User: A phenylalanine near the C-terminus of this target, riboflavin synthase from Chloroflexota, is surrounded by side chains from both helices of an 82-residue minibinder.

Target: MFTGIVEEVGKIIKIEGKSFEIKGDIVTTDISNGDSIAVNGACLTVTNIENSIFTVDVTPETLSRTNLGELKNFDEVNLERSMTLGGRMGGHLVQGHVDCVCSVNSIEIIENQSLVSIELPISVKKYIVEKGYVAIDGISLTVVKKSDAIFSVAVIPYTLSNTVLKNRKKGDLLNLEVDIIAKYIEGFRQVDI

Starting binder: SPEEEERERFAAEFVRRYFAIEREFARLGREYNAIKGDPGAEARKQRLKAEFARVKQRYRQLLAHYSRVEADLRERARRRRQ

Backbone model:
Amino acid sequence: MFTGIVEEVGKIIKIEGKSFEIKGDIVTTDISNGDSIAVNGACLTVTNIENSIFTVDVTPETLSRTNLGELKNFDEVNLERSMTLGGRMGGHLVQGHVDCVCSVNSIEIIENQSLVSIELPISVKKYIVEKGYVAIDGISLTVVKKSDAIFSVAVIPYTLSNTVLKNRKKGDLLNLEVDIIAKYIEGFRQVDI
Amino acid sequence: SPEEEERERFAAEFVRRYFAIEREFARLGREYNAIKGDPGAEARKQRLKAEFARVKQRYRQLLAHYSRVEADLRERARRRRQ
Repeated sequence: MFTGIVEEVGKIIKIEGKSFEIKGDIVTTDISNGDSIAVNGACLTVTNIENSIFTVDVTPETLSRTNLGELKNFDEVNLERSMTLGGRMGGHLVQGHVDCVCSVNSIEIIENQSLVSIELPISVKKYIVEKGYVAIDGISLTVVKKSDAIFSVAVIPYTLSNTVLKNRKKGDLLNLEVDIIAKYIEGFRQVDI
Repeated sequence: SPEEEERERFAAEFVRRYFAIEREFARLGREYNAIKGDPGAEARKQRLKAEFARVKQRYRQLLAHYSRVEADLRERARRRRQ
């Protein structure tokens, strides 16, 4: 369970089969084997820690359903530890269960923030609502606009510079987790016809 | 219809319980931050950590329950189409 407040940008050190070795200076200060950590918003279990490098095993399902399947050595990733009582309490409740990948449509700079437009996957369209939350690569963001084909989020400079969003461009794949409250409100109030 | 009323009751119950849990997380965060720098408050810090663990468990149980409710409603709808 996470907040969608990214703690740091980590770096892939080595990928061997399903095993990812990831460098993270902040998250490795207080984690143990068996703990959960979000990598681009995907909840993974720590299997080893040595200094500032931790290891996770990634299932074939996770590789196929997330942008983790496209990671290479030295790629950057967003990192967040599981929620703690004295930790970051911003954002919204994020499960770390990525619903799908989606593509960057455009990035526009408007005054002092970035407007990121994202292609709207049909499978989750009904769960994306204006002024509602989403998690993008594990980043808690508010939906500014939604159409049939796209939705957009506004990203402030602090979030942009302290996450992998600083490197994203048109066509890049993002991990998308819809707000769990939107899933249940929509699922209960409207019959799947 | 009775089915629509049932779905509305589940939605209303989920919303109420979800936000009650969010309020508990917010309360626990405020109480902990008020004492986190006090070396004489260790027993209170441990009680707050235990409460936090219980609220996390309530959240997991809430999601597991309503995941089963959603699955049941989908299965009943599928059977009506057959």

How do the two fit together?

Reply: All structures and outcomes here are computed predictions, not measurements. That residue is the target's Phe188, part of a helical surface with Ile180, Ile181, Tyr184 and Ile185. The binder also covers a patch of target loops that includes Met1, Met83, Leu85 and Leu93. Each round is compared with the reference, the best design so far, initially the starting binder.

User: In the model, does the binder swap Ser67Gly tighten or loosen the complex?

Reply: Neither; the modelled complex holds about as well, and the reference stays. Serine and glycine at this second-helix position both only graze the target's Tyr184. Binder Arg81 loses a hydrogen bond to the backbone of target Asp192, at no evident cost.

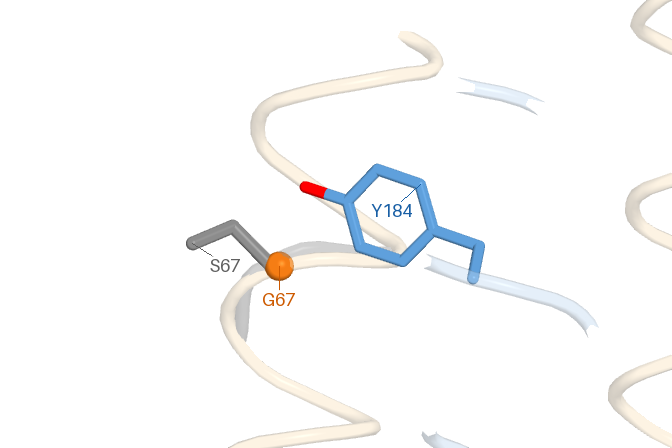
Ser67Gly beside Tyr184, with the old side chain gray, the new one orange and target residues blue. Each close-up shows one of several predicted models, with close polar atoms joined by dashes; the text follows the consensus of the predictions, so the two can differ.

User: What is the predicted effect of Phe25Ile/Leu73Val on complex formation?

Reply: It is predicted to be unaffected, so neither swap is kept. On the first helix, Ile25 retains the target's Met1 and Leu93 but loses Met83. On the second, Val73 gives up target Phe188 and just brushes Val191. New contacts elsewhere, including binder Val15 with target Ile181, may compensate.

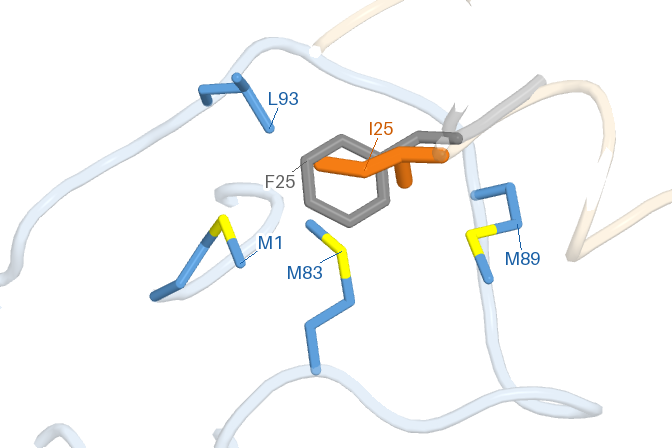
Phe25Ile among the target's Met1, Met83, Met89 and Leu93.

User: Is Phe10Val/Ser67Gly likely to reinforce the interaction?

Reply: Yes, it is likely reinforced, and this becomes the reference. Val10, on the first helix, meets the target's Phe188 as phenylalanine did, while Gly67 still skims Tyr184. Since Ser67Gly alone is neutral, the gain points to Phe10Val, by itself or together with the glycine. A smaller neighbour may let Phe188 settle better, even though binder Val69 loses contact with that ring.

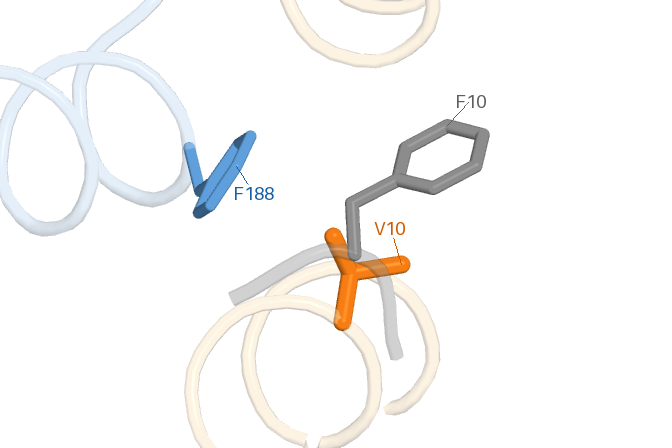
Phe10Val next to the target's Phe188.

User: What does Ala77Ile do to the interaction?

Reply: It is predicted to loosen it, so alanine stays. Late in the second helix, Ala77 has no steady partner in this reference. Isoleucine reaches the target's Val191, but binder Phe14 loses target Phe188, suggesting that the added bulk shifts the fit.

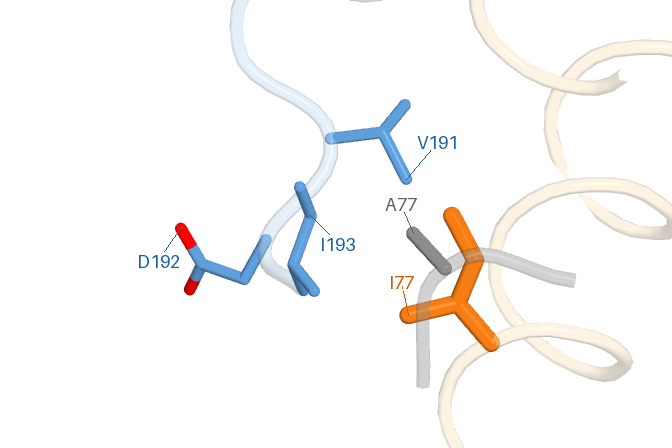
Ala77Ile with the target's Val191, Asp192 and Ile193.

User: Rate Arg54Leu: helps, hurts, or neutral?

Reply: Neutral in the prediction, and not carried forward. Neither side chain at this second-helix position engages the target steadily, which may be why removing the charge matters little.

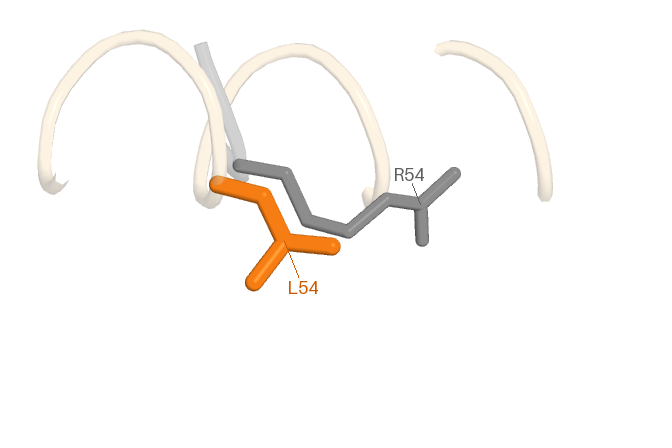
Arg54Leu, with no target residue close enough to draw.

User: Does Leu63Ser make the modelled complex tighter or looser?

Reply: Looser in the model, so leucine stays. From the second helix, Leu63 lies against the target's Tyr184 and makes a backbone hydrogen bond with it. Serine bonds to target Gln95 instead, and binder Tyr59 loses its own bond to that glutamine. A small polar group seems a poor substitute for hydrophobic cover here.

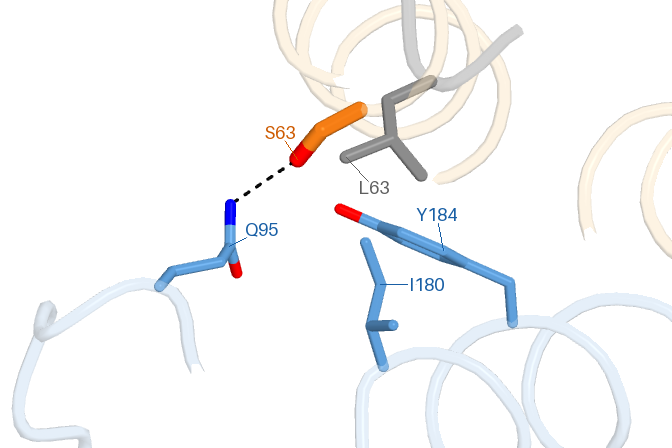
Leu63Ser amid the target's Gln95, Ile180 and Tyr184.

User: How is Phe19His expected to affect complex formation?

Reply: Formation is predicted to be favoured, and His19 joins the reference. Phenylalanine on the first helix rests against the target's Ile181, which histidine hardly reaches. Meanwhile, binder Leu63 gains target Ile180 and binder Leu73 gains target Val191. The smaller, more polar ring may allow better seating elsewhere.

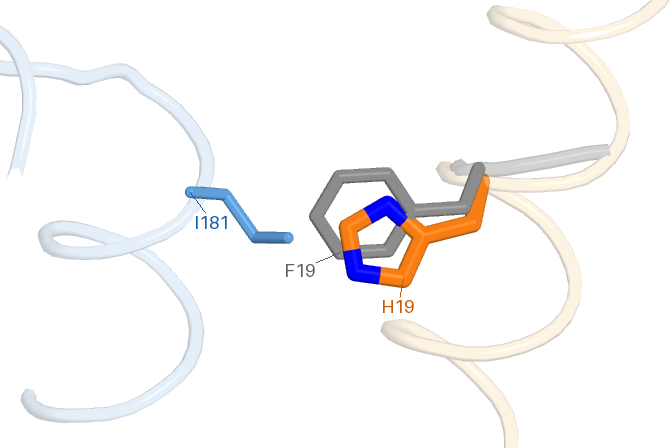
Phe19His near the target's Ile181.

User: Is the interaction likely to be reinforced by Glu22Met/Tyr32Phe?

Reply: No, it is likely undermined, and the pair is dropped. Both first-helix positions keep their target partners: Leu93 for residue 22, and Leu85 and Gly86 for residue 32. A charge and a hydroxyl disappear, but the contacts don't explain the loss, and neither swap can be singled out.

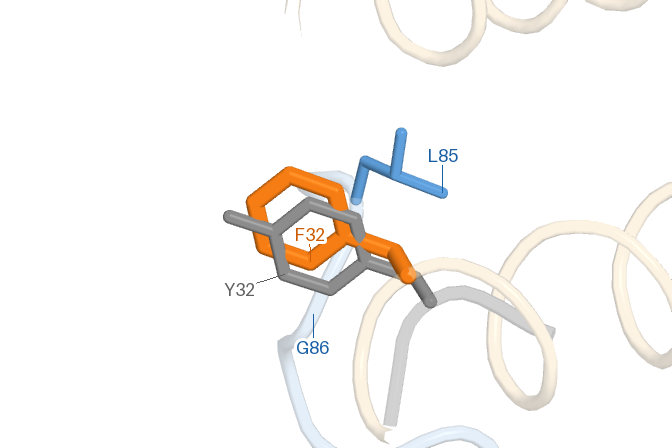
Tyr32Phe beside the target's Leu85 and Gly86.

User: Say what Arg74Ile does to the interaction.

Reply: It loosens the predicted interaction, so arginine remains. Both side chains reach from the second helix to the target's Val191, so the contacts leave the cause open. Arginine's length or charge may suit this spot better than a branched hydrocarbon.

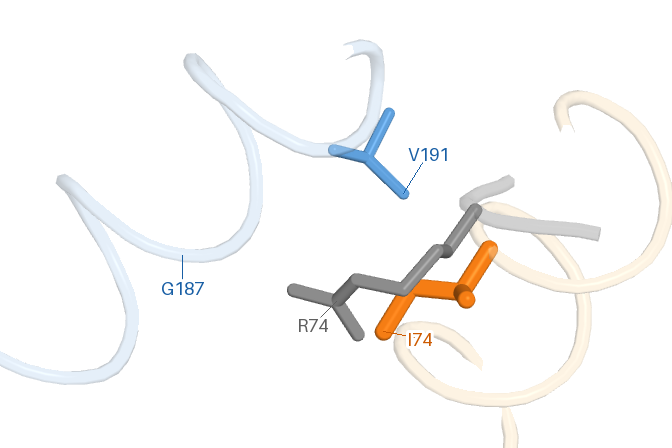
Arg74Ile near the target's Gly187 and Val191.

User: Does Glu70Gly help, hurt, or make no difference?

Reply: It is predicted to help, and Gly70 enters the reference. Glutamate on the second helix presses against the target's Gly187 and Phe188, whereas glycine scarcely meets them. The freed space apparently lets its binder neighbours move in: both leave target Val191, Leu73 to contact Phe188 and Arg74 to hydrogen-bond with the Gly187 backbone.

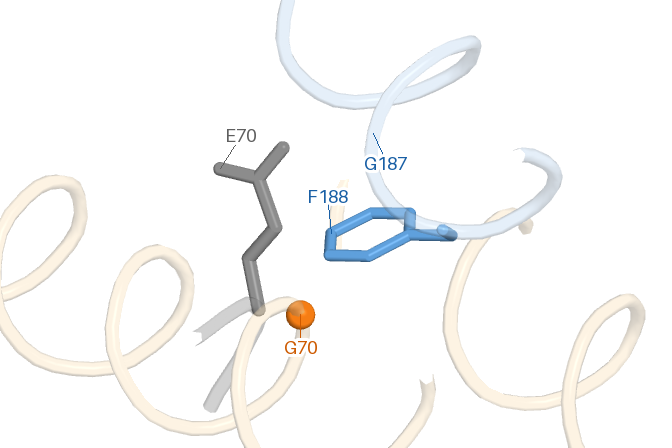
Glu70Gly opposite the target's Gly187 and Phe188.

User: In the model, does Phe25His tighten or loosen the complex?

Reply: It loosens the modelled complex and is set aside. Phe25 spans the target's Met1, Met83 and Leu93, while histidine keeps only Met83. Binder Glu22 also loses Leu93, and binder Tyr59 loses target Gln95. Given that isoleucine is tolerated in the earlier pair, hydrophobic character probably matters more here than a ring.

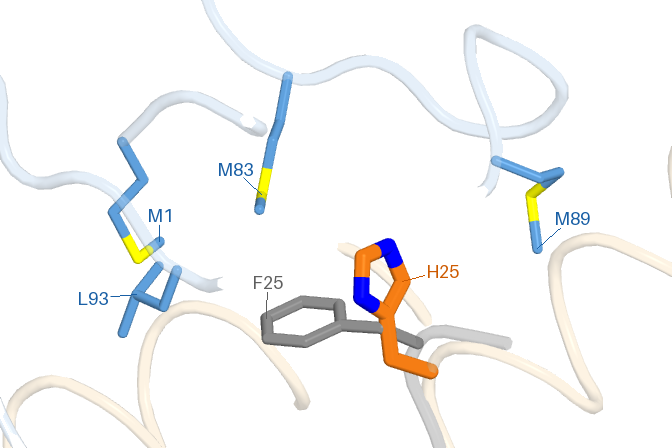
Phe25His among the target's Met1, Met83, Met89 and Leu93.

User: Predict the effect of Phe52Thr/Arg74Thr on complex formation.

Reply: Formation is predicted to be disfavoured, so the reference stands. On the second helix, Phe52 covers the target's Met83, Thr84 and Leu85, a loop that threonine only skirts. Thr74 loses arginine's hydrogen bond to target Gly187 and its contact with Gln190, and binder Leu73 slips off target Phe188. Either shortened side chain could be responsible.

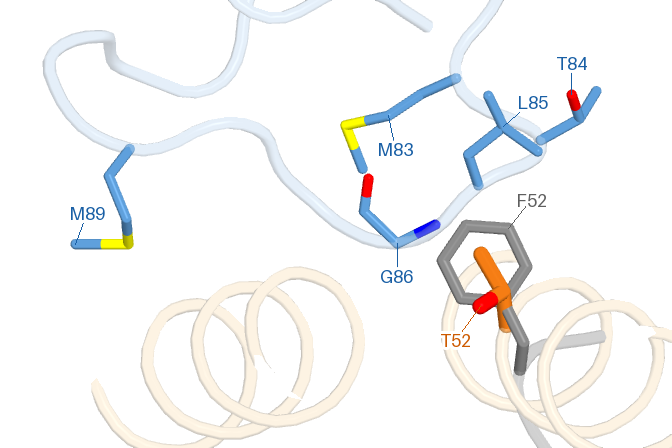
Phe52Thr by the target's Met83, Thr84, Leu85, Gly86 and Met89.

User: Is Leu28Arg likely to strengthen the interaction?

Reply: No, it is likely left as is, and Leu28 stays. Either residue at this first-helix position sits at the fringe of the target's Leu85. Binder Lys56 gains a hydrogen bond to the backbone of target Met83, without clear benefit.

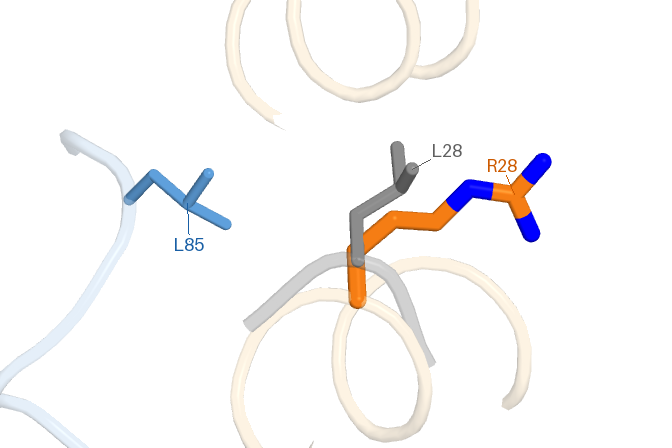
Leu28Arg near the target's Leu85.

User: What happens to the interaction with Gly70Trp?

Reply: It is predicted to loosen sharply, so glycine is retained. Tryptophan lies against the target's Gly187 and Phe188 and hydrogen-bonds to the Gly187 backbone. However, binder Arg74 loses its bond there and binder Leu73 loses Phe188, both returning to target Val191. The large ring seems to wedge the helix away despite making contacts of its own.

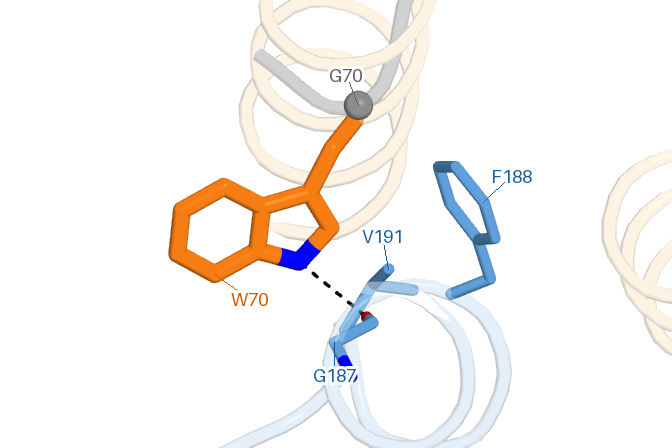
Gly70Trp with the target's Gly187, Phe188 and Val191.

User: How does Val10Thr rate: helpful, harmful, or neutral?

Reply: Neutral, by prediction, so valine remains. Threonine has a similar branched shape and keeps the contact with the target's Phe188, suggesting that a hydroxyl is acceptable at this size.

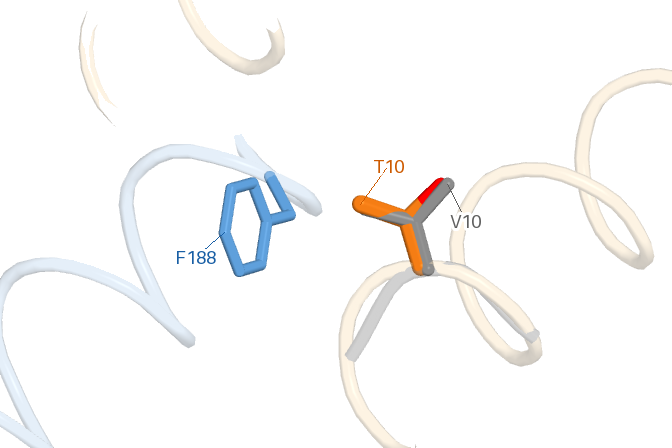
Val10Thr beside the target's Phe188.

User: Does Phe14Tyr/Gly70Ser tighten or loosen the computed complex?

Reply: The computed complex is much looser, and neither swap is kept. On the first helix, Tyr14 holds the target's Tyr184 and Phe188 but loses Ile181. Ser70 leans on Phe188, and binder Arg74 again loses its bond to target Gly187. Crowding at 70 would fit the earlier rounds, but a hydroxyl in the hydrophobic surroundings of 14 could also contribute.

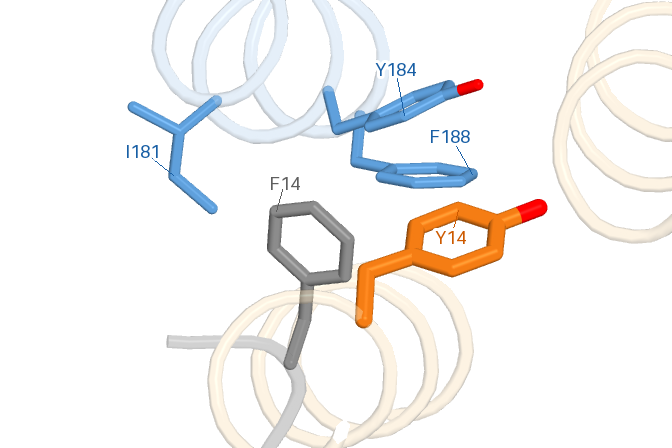
Phe14Tyr among the target's Ile181, Tyr184 and Phe188.

User: What should Glu8Asp do to complex formation?

Reply: It is predicted to leave formation unaffected, and the reference is unchanged. Early in the first helix, either acid forms a salt bridge with the target's Arg189, whose flexible side chain presumably accommodates the shorter reach.

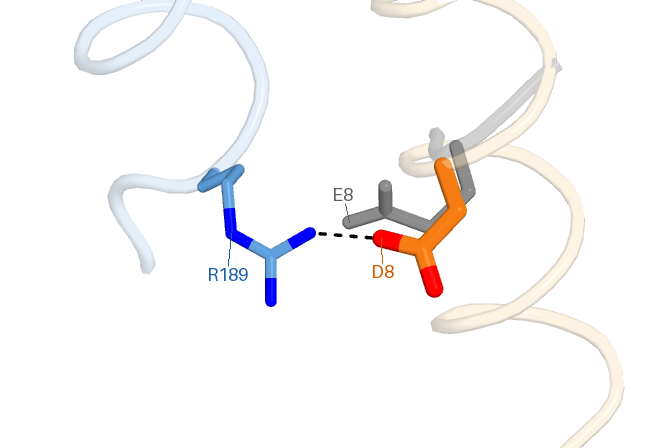
Glu8Asp facing the target's Arg189.

User: Is Leu63Met likely to reinforce the interaction?

Reply: No, it likely stays much the same, so leucine is kept. Methionine preserves the contacts with the target's Ile180 and Tyr184, including the backbone hydrogen bond to Tyr184. Unlike serine, it appears to supply enough hydrophobic bulk.

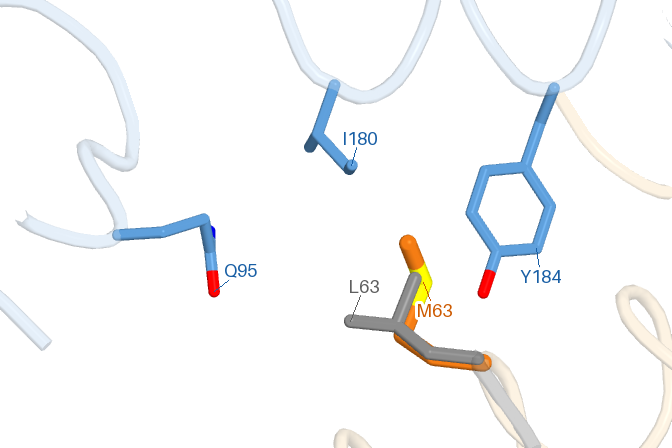
Leu63Met amid the target's Gln95, Ile180 and Tyr184.

User: Which design comes out best overall?

Reply: The one carrying Phe10Val/Phe19His/Ser67Gly/Glu70Gly. It is predicted to be far better than the start, with a confidently modelled interface.

Final binder: SPEEEERERVAAEFVRRYHAIEREFARLGREYNAIKGDPGAEARKQRLKAEFARVKQRYRQLLAHYGRVGADLRERARRRRQ

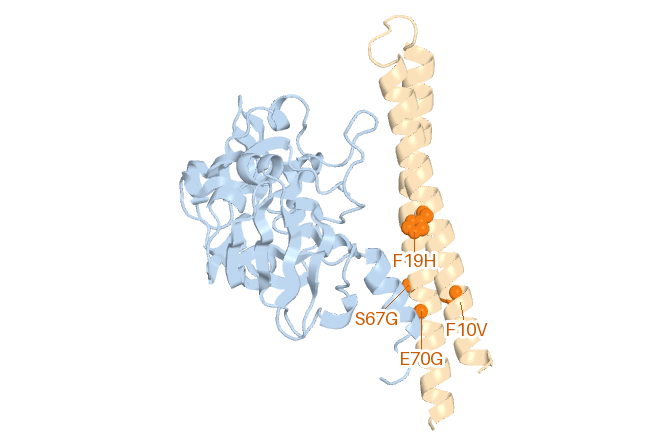
The whole final complex, with the target pale blue, the binder pale orange and side chains that differ from the start as orange spheres.

User: What does this target want from a binder?

Reply: The predictions favour hydrophobic cover over both patches. On the target's helical surface, that comes from binder Phe14, Val15, Tyr18, Tyr66 and Leu73, with leucine or methionine at 63 and a compact valine or threonine at 10. Over the target's loops, it comes from binder Phe25, Tyr32, Phe52 and Tyr59, which also hydrogen-bonds to target Gln95. At the edge, either acid at binder position 8 pairs with target Arg189, and binder Arg74 bonds to the backbone of target Gly187.

They also favour leaving room: glycine at binder position 70, opposite the target's Gly187 and Phe188, histidine over phenylalanine at 19, and alanine over isoleucine at 77. The binder changes to avoid, by these predictions, are polar replacements at 25 or 63, loss of Arg74 and, above all, bulk at 70.